A single glutamate stands out on one helix of the DUF1476 domain-containing protein from Rhizobium, our target here. In the starting model, a nanobody loop gathers around it with hydrogen bonds, while neighbouring loops reach onto a stretch of greasy helical surface edged with charges.

The target sequence is: MCIILSAFNNSLLNEGLKQGMLMITMRDRAQALEMKYTQEQTWLFRAEARRNKLIGLWAAETMGAQDPLGYATNLAEWGVEHPTDVQLIDRLRQDFTAANVVLNEDEITSRMHALLIEILEEMRT

The starting nanobody is: QLQLVESGGGLVQAGGSMRLSCAASRNIFFYSMGWHRQAPGKQRELVAKISFTKAEYADSVKGRFTISRDNTKNTVYLQMNSLKVEDTAVYYCAAESIVSFATYWGQGTQVTVSS

The two are predicted to dock like this:
Amino acid sequence: MCIILSAFNNSLLNEGLKQGMLMITMRDRAQALEMKYTQEQTWLFRAEARRNKLIGLWAAETMGAQDPLGYATNLAEWGVEHPTDVQLIDRLRQDFTAANVVLNEDEITSRMHALLIEILEEMRT
Amino acid sequence: QLQLVESGGGLVQAGGSMRLSCAASRNIFFYSMGWHRQAPGKQRELVAKISFTKAEYADSVKGRFTISRDNTKNTVYLQMNSLKVEDTAVYYCAAESIVSFATYWGQGTQVTVSS
Repeated sequence: MCIILSAFNNSLLNEGLKQGMLMITMRDRAQALEMKYTQEQTWLFRAEARRNKLIGLWAAETMGAQDPLGYATNLAEWGVEHPTDVQLIDRLRQDFTAANVVLNEDEITSRMHALLIEILEEMRT
Repeated sequence: QLQLVESGGGLVQAGGSMRLSCAASRNIFFYSMGWHRQAPGKQRELVAKISFTKAEYADSVKGRFTISRDNTKNTVYLQMNSLKVEDTAVYYCAAESIVSFATYWGQGTQVTVSS
């Protein structure tokens, strides 16, 4: 997934005559940019955590698990300590193999990607 | 955003069978899909719903109706067997996003079971 940061309008960073005033303005803008970037990283982290729980529900149903919510919760908690998509995909493949469920190699990846897009779209509104 | 179009309704004799279809305008992978019905003078009731793979049914239709989904065709089906006069109703397809919980309804299709 790509995160696109909005460029600041260069007119706000005018090559003005007042060097001291420019330095203060740039510091304020840098702080604002850092807060915006931090909020965007937190927002993506929340979206990915939500995706991981929902993909866990799908996986639990597909495997016929007795407690789908428990599996999904455990997977999401495991995902906090293993934050890459590759780690989650590998965990899911291992769980499917242990449950004797055969899936198309791309199916987990496709579902995770599509789900994240749907979550991000919902959050945008 | 999501449009649902039911088809397959009509007139059928008691004891007969009928299959309803619900075509969705986009991918339904992340929607819980269902069929509801409303008989004249009654409240709309859930008939069947299906999450990813697990189906649930109203007691009144268990063993007679089967819900299924074909995600490659963005379509949900309701196979209705051993139809009874009391199954007469307008049948509505419904979708609920598992992400936003937004709910979408079709326009409905009439099923009439004659004795």

Every structure and outcome here is a computed prediction, and none has been checked by experiment. Residues are numbered sequentially along each chain, so the nanobody's numbers do not follow an antibody scheme.

That glutamate is the target's Glu61. In the binder's CDR2 loop, Ser51 and the backbone of Phe52, Thr53 and Lys54 hydrogen-bond to it, and the Phe52 ring lies against target Leu57 and Trp58. From CDR1, Arg26 forms a salt bridge with target Glu118, and Phe30 rests on Ala114 and Leu115. CDR3 contributes Ile98, Val99 and Ser100. Each trial mutates the binder and is compared with the current lead, which at first is the starting design.

Trial 1 is Ser100Leu, replacing a small CDR3 residue that sits against target Glu122. The variant ranks worse. It has no reliably predicted binding position, so its contacts cannot be read, but a greasy leucine is plausibly a poor neighbour for a carboxylate that prefers water or polar groups.

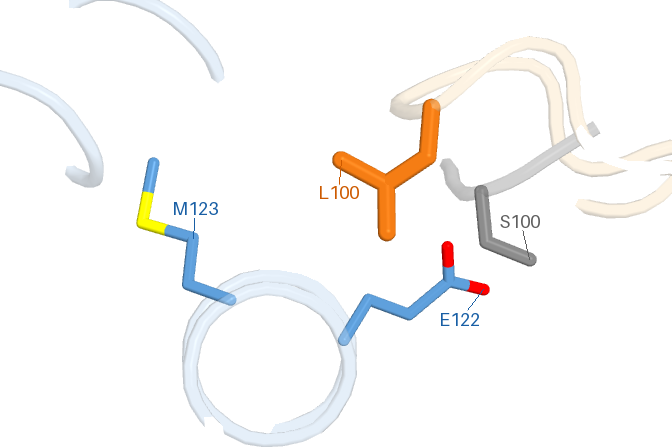
Ser100Leu is shown with the old side chain in gray, the new one in orange, and target Glu122 and Met123 in blue. Each close-up shows one of several predicted models, with close polar atoms joined by dashes; only those that persist from model to model count as bonds in the text.

Trial 2, Phe52Gln + Lys54Ala, changes two CDR2 residues whose backbones bond to target Glu61, with Phe52 also covering Leu57 and Trp58. The pair is predicted to weaken binding, and the complex becomes uncertain. Trading an aromatic ring for a polar amide is the likelier cause, since alanine can still make a backbone bond, but the two effects are not separated.

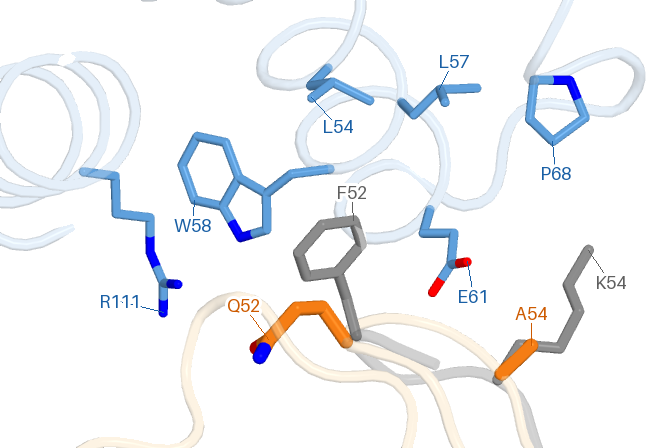
Phe52Gln + Lys54Ala is laid onto the earlier pose, near target Leu57, Trp58 and Glu61.

In trial 3, Phe30Tyr + Thr53Tyr alters the ring on target Ala114 and Leu115 along with a threonine whose backbone bonds to Glu61. This design ranks lower and finds no dependable placement. A hydroxyl at position 30 may be awkward against nonpolar surface, or a large ring at 53 may crowd CDR2.

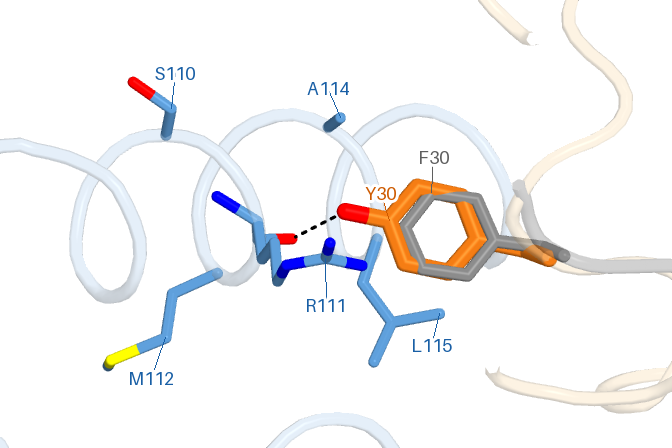
Phe30Tyr appears with target Arg111, Ala114 and Leu115.

Trial 4 makes one mutation, Phe30Met, at that same contact with target Ala114 and Leu115. Predicted affinity decreases, and the model cannot say with confidence where the binder sits. Methionine is hydrophobic too, which suggests that the spot favors the flat, rigid shape of a phenyl ring as well as its greasiness.

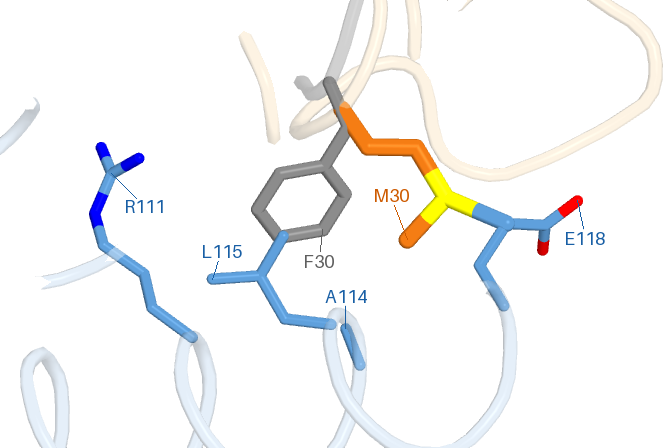
Phe30Met is drawn among target Arg111, Ala114, Leu115 and Glu118.

Phe52Arg, in trial 5, swaps the ring touching target Leu57, Trp58 and Glu61 for a long, positive side chain. The mutation is predicted to be harmful. No trustworthy arrangement emerges. Arginine could in principle pair with Glu61, but that apparently does not make up for placing a charge over leucine and tryptophan.

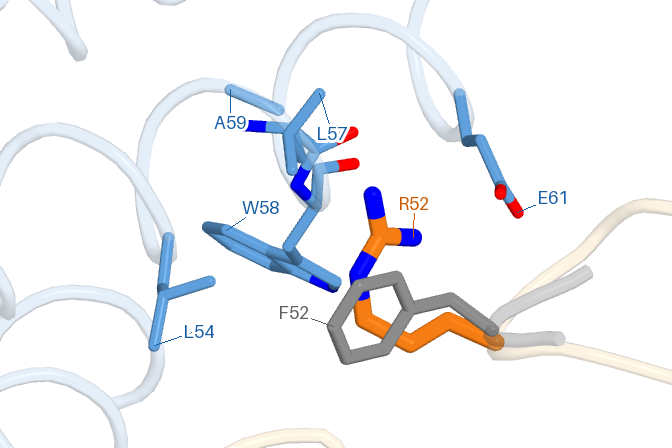
Phe52Arg is overlaid on the earlier pose beside target Leu57, Trp58 and Glu61.

Trial 6 combines Phe30Leu + Ser51Arg, where the phenylalanine meets target Ala114 and Leu115 and the serine hydrogen-bonds to Glu61. It ranks worse than the current lead, with its docking unresolved. Arginine may be too long to stand in for a short hydroxyl, and leucine may cover less surface than the ring.

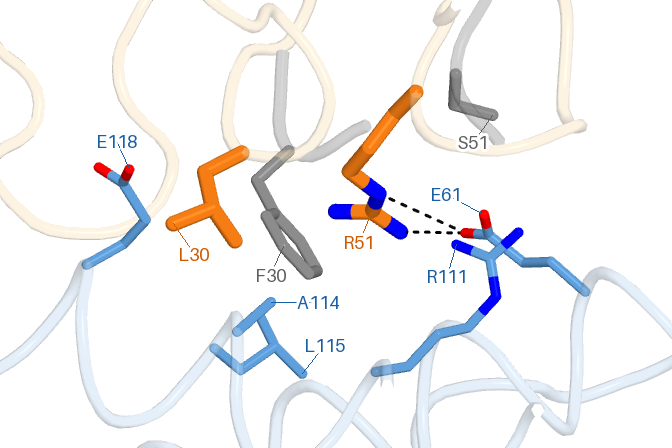
Phe30Leu + Ser51Arg is shown with target Glu61, Ala114 and Leu115.

Trial 7 is Tyr31Phe + Val99Tyr. The binder's Tyr31 only grazes target Glu118, whereas Val99 nestles among Glu118, Ile119 and Glu122 and bonds through its backbone to Arg50. Together the mutations are predicted to weaken binding. The new interface is too uncertain to describe, though fitting tyrosine into a valine's space looks more disruptive than removing a peripheral hydroxyl.

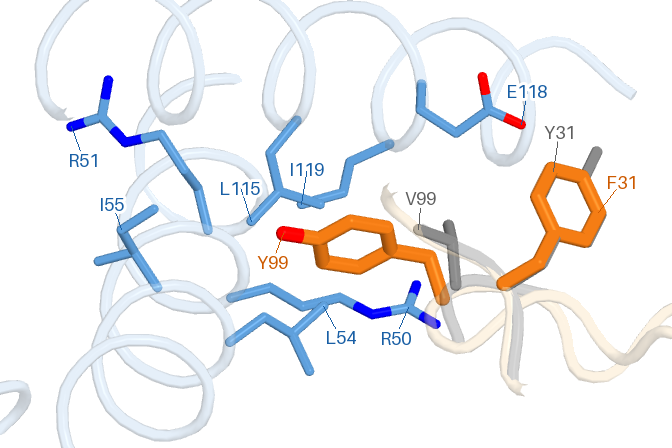
Tyr31Phe + Val99Tyr is placed on the earlier pose, with target Arg50, Leu54, Glu118 and Ile119.

In trial 8, Phe52Leu + Ile98Leu puts leucine at both the CDR2 contact with target Leu57, Trp58 and Glu61 and the CDR3 contact with Leu54. The result ranks lower, and the binder has no settled position. Both swaps preserve hydrophobic character, so shape probably matters at one or both sites.

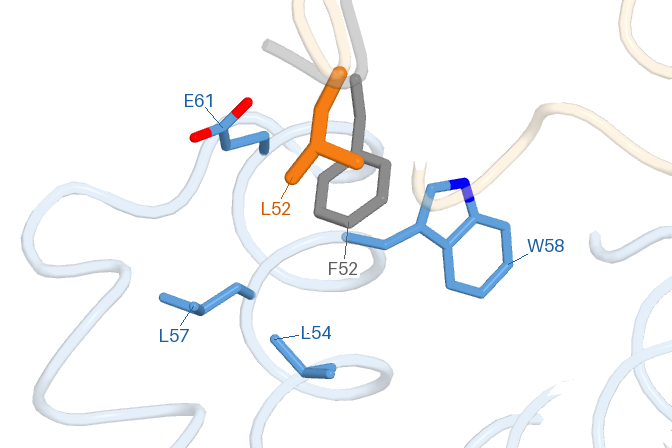
Phe52Leu sits beside target Leu54, Leu57, Trp58 and Glu61.

Trial 9 takes Phe30Leu alone, replacing the ring against target Ala114 and Leu115. Predicted affinity falls, again without a credible model of the complex. This mutation is therefore unfavorable without the Ser51Arg that accompanied it in trial 6, whose own effect remains unknown. A branched aliphatic group seems a poor substitute for the phenyl ring.

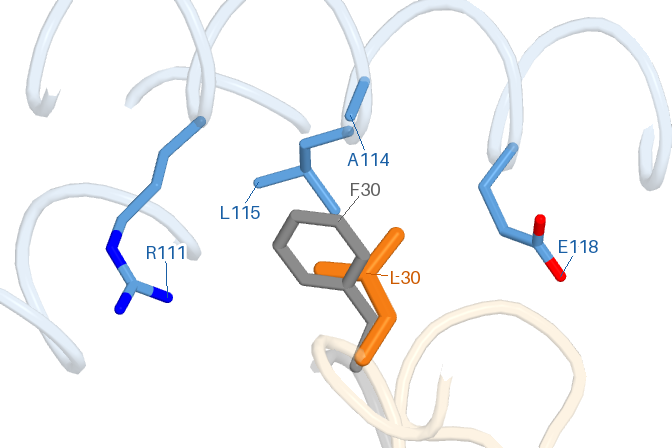
Phe30Leu is superimposed on the earlier pose near target Arg111, Ala114 and Leu115.

Thr53Ser, in trial 10, removes a methyl group from a residue whose backbone bonds to target Glu61. It ranks worse and leaves the binding geometry in doubt. A backbone contact does not explain this, although threonine's branching may help hold the loop in shape.

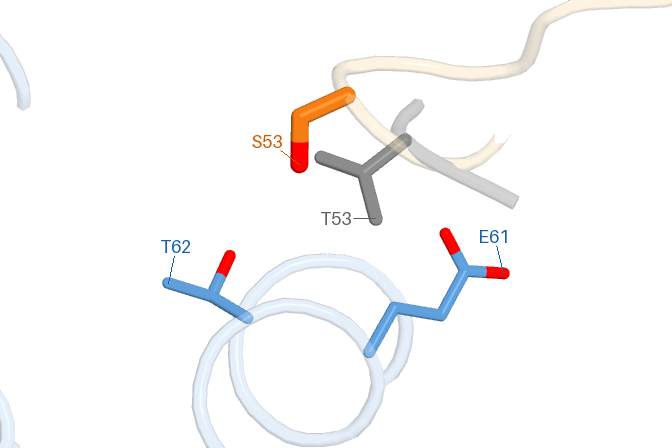
Thr53Ser is shown next to target Glu61 and Thr62.

Trial 11 brings Phe52Ile to the contact with target Leu57, Trp58 and Glu61. The change is predicted to be harmful, and no firm placement results. Isoleucine is greasy, but it probably cannot reproduce the broad face that phenylalanine offers the tryptophan and leucine.

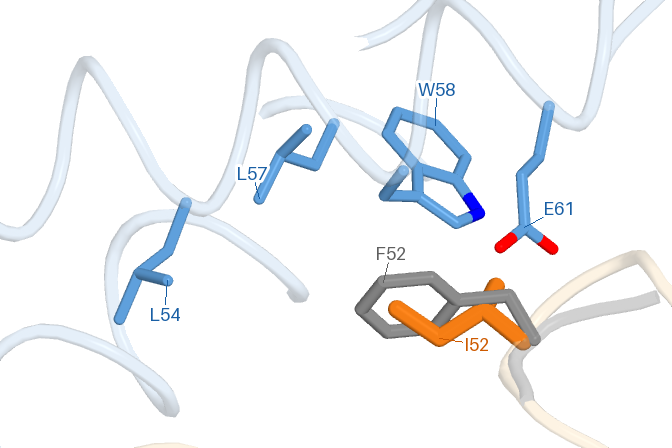
Phe52Ile is laid over the earlier pose with target Leu54, Leu57, Trp58 and Glu61.

Trial 12, Ile28Val, shortens a CDR1 residue that makes no consistent contact with the target. The variant ranks better and becomes the current lead, so Val28 is carried forward. Valine has no lasting contact either, and the interface gives no direct explanation. An effect on how CDR1 settles is one possibility.

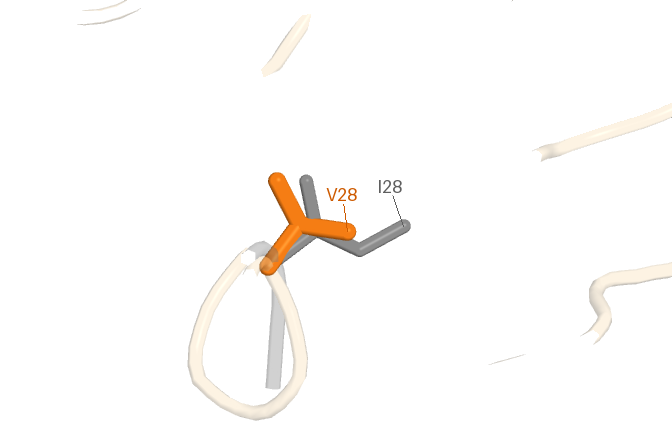
Ile28Val is shown with no target residue close enough to draw.

Trial 13 adds Phe52Tyr + Ile98Phe, enlarging the residue on target Leu57, Trp58 and Glu61 and the one on Leu54. This design ranks far worse than the current lead, and its position on the target cannot be trusted. The two side chains address the same helix, and there may be too little room for the hydroxyl, the new ring or both.

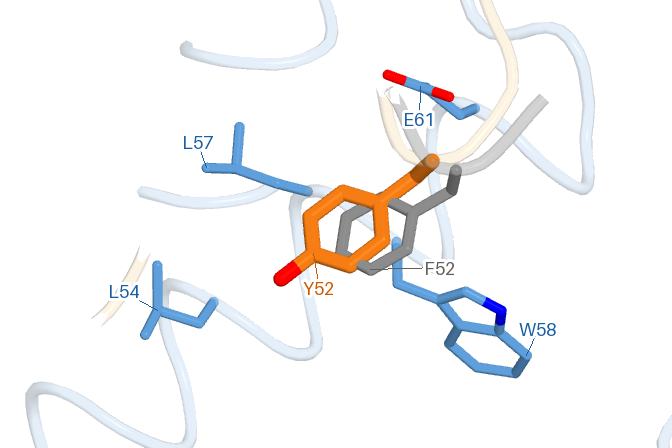
Phe52Tyr is set onto the earlier pose beside target Leu54, Leu57, Trp58 and Glu61.

Trial 14 is Phe30Asp + Phe52Asn. In the current lead, Phe30 lies against target Arg111 and Leu115, while Phe52 still meets Leu57, Trp58 and Glu61. Predicted affinity decreases sharply, with no convincing complex. Small polar groups probably leave both hydrophobic patches poorly covered, and any attraction between aspartate and Arg111 appears insufficient to compensate.

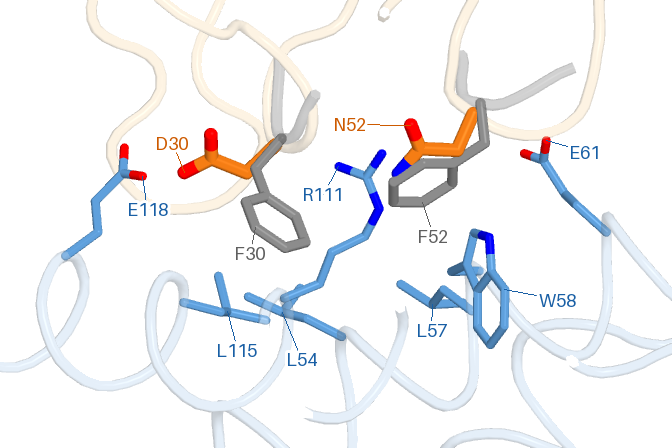
Phe30Asp + Phe52Asn is overlaid on the earlier pose, with target Leu57, Trp58, Arg111 and Leu115.

In trial 15, Ile98Met + Ala102Asn changes the CDR3 residue touching target Leu54 and another that has no regular partner on the target. The pair ranks far higher, and both mutations join Val28 in the current lead. Met98 keeps the Leu54 contact, Asn102 still has no steady partner, and the binder's Phe30 now also reaches target Ile55. Flexible, unbranched methionine may let the surfaces settle together, or asparagine may support the loop's shape. Neither mutation can be credited alone.

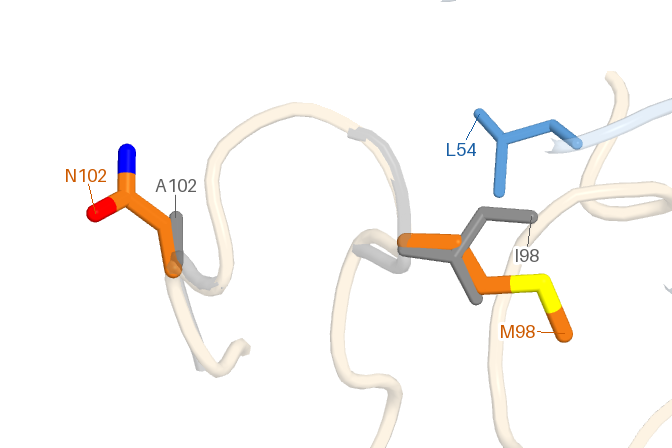
Ile98Met + Ala102Asn is drawn with target Leu54.

Trial 16, Phe29Asp, replaces a CDR1 ring that in the current lead leans on target Trp58 and Arg111. The mutation is predicted to weaken binding. Asp29 stays against Arg111 and forms a salt bridge with it, but the Trp58 contact disappears, and the binder's Phe30 shifts from target Ile55 to Leu54. The new charge pair seems to be worth less than the aromatic packing it displaces.

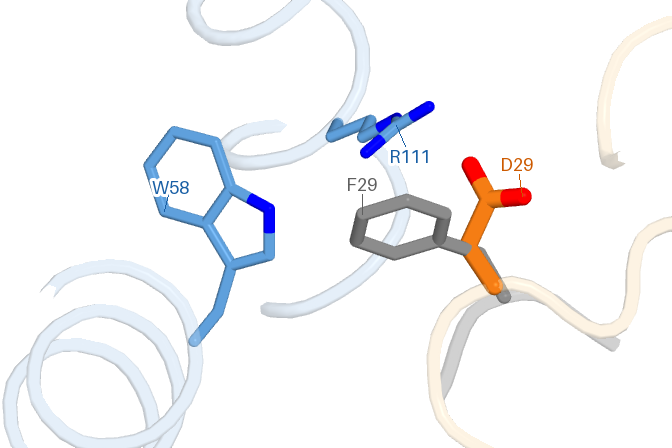
Phe29Asp appears alongside target Trp58 and Arg111.

Trial 17, Phe29Ser + Phe52Pro, changes both rings that touch target Trp58. Phe29 also meets Arg111, and Phe52 meets Leu57 and Glu61. The variant ranks far lower, and the prediction no longer commits to a binding mode. Losing the aromatic contacts around the tryptophan is a likely cause. Proline also restricts the backbone and lacks an amide hydrogen, which could disturb the bonds to Glu61.

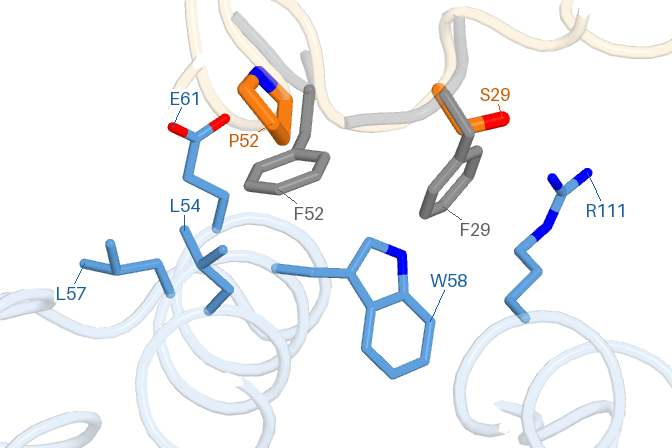
Phe29Ser + Phe52Pro is mapped onto the earlier pose near target Leu57, Trp58, Glu61 and Arg111.

Ser97Glu, in trial 18, puts a negative charge on a CDR3 residue that just brushes target Glu118. It ranks worse. Glu97 gains a salt bridge to target Arg50 but also lies near the like charge of Glu122. The binder's Val99 loses its backbone bond to Arg50 and its contact with Glu118 while picking up Lys53, Met98 moves from target Leu54 to Leu57, and Phe30 gains Leu54. Repulsion and the rearrangement of CDR3 probably outweigh the salt bridge.

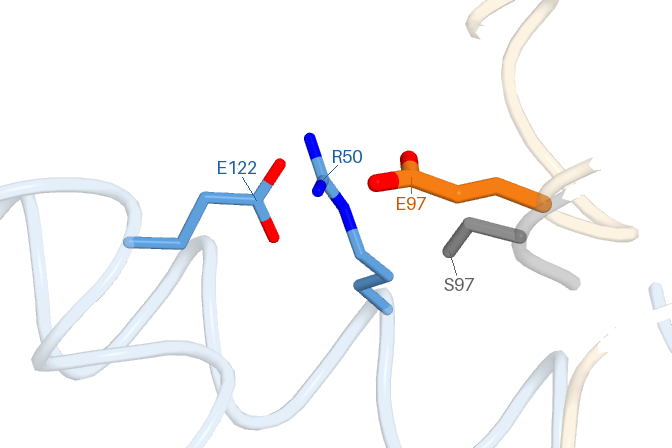
Ser97Glu is shown with target Arg50 and Glu122, with the old binder laid onto the new pose.

Trial 19 makes Met98Trp at the contact with target Leu54. The mutation is predicted to be very harmful. Tryptophan touches both Leu54 and Leu57, yet the binder's Phe30 loses its contact with target Arg111. The bulky ring may prop the surfaces apart, gaining contact locally at the expense of the wider fit.

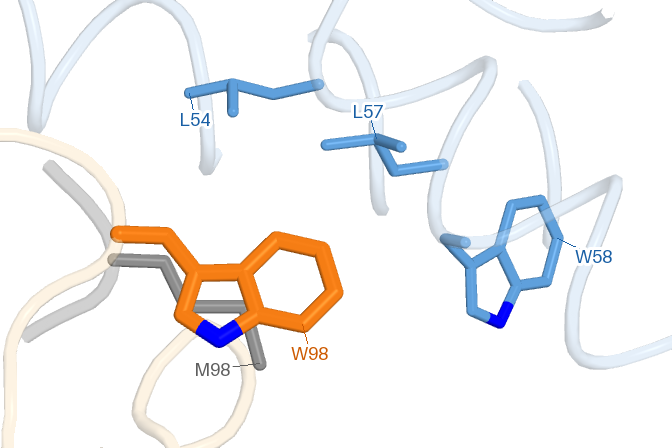
Met98Trp is drawn against target Leu54, Leu57 and Trp58.

The best design overall is the one from trial 15, carrying Ile28Val + Ile98Met + Ala102Asn. It ranks far better than the start, and its interface is predicted with confidence.

Its sequence is: QLQLVESGGGLVQAGGSMRLSCAASRNVFFYSMGWHRQAPGKQRELVAKISFTKAEYADSVKGRFTISRDNTKNTVYLQMNSLKVEDTAVYYCAAESMVSFNTYWGQGTQVTVSS

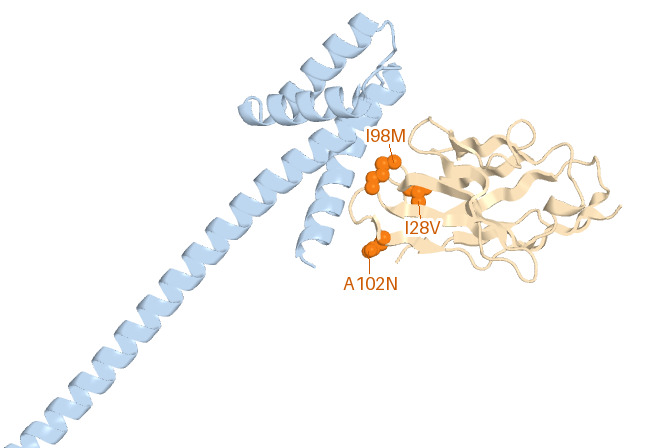
The whole final complex shows the target in pale blue and the binder in pale orange, with the side chains that differ from the start as orange spheres.

Against this target, the predictions favor a binder that lays phenyl rings on the hydrophobic helical surface. Binder Phe52 covers target Leu57 and Trp58, Phe29 meets Trp58 and Arg111, and Phe30 sits against Ile55, Arg111 and Leu115. Every variant that replaces one of these rings ranks lower, even when the substitute is hydrophobic. Beside them, binder residues 51 to 54 hydrogen-bond to target Glu61, largely through the backbone. Threonine is preferred over serine at 53, and in the best design its side chain joins the bonding.

In CDR3, the favored arrangement has moderately sized hydrophobic residues: Met98 on target Leu54, and Val99 against Glu118, Ile119 and Glu122 with its backbone bonded to Arg50. Small serines at binder positions 97 and 100 fare better than the alternatives tried. Positions without steady contacts deserve attention too, since Val28 is predicted to help by itself and Asn102 belongs to the favorable pair with Met98. The predictions argue against tryptophan at 98, leucine beside target Glu122, and salt bridges gained by giving up aromatic packing or by bringing like charges together.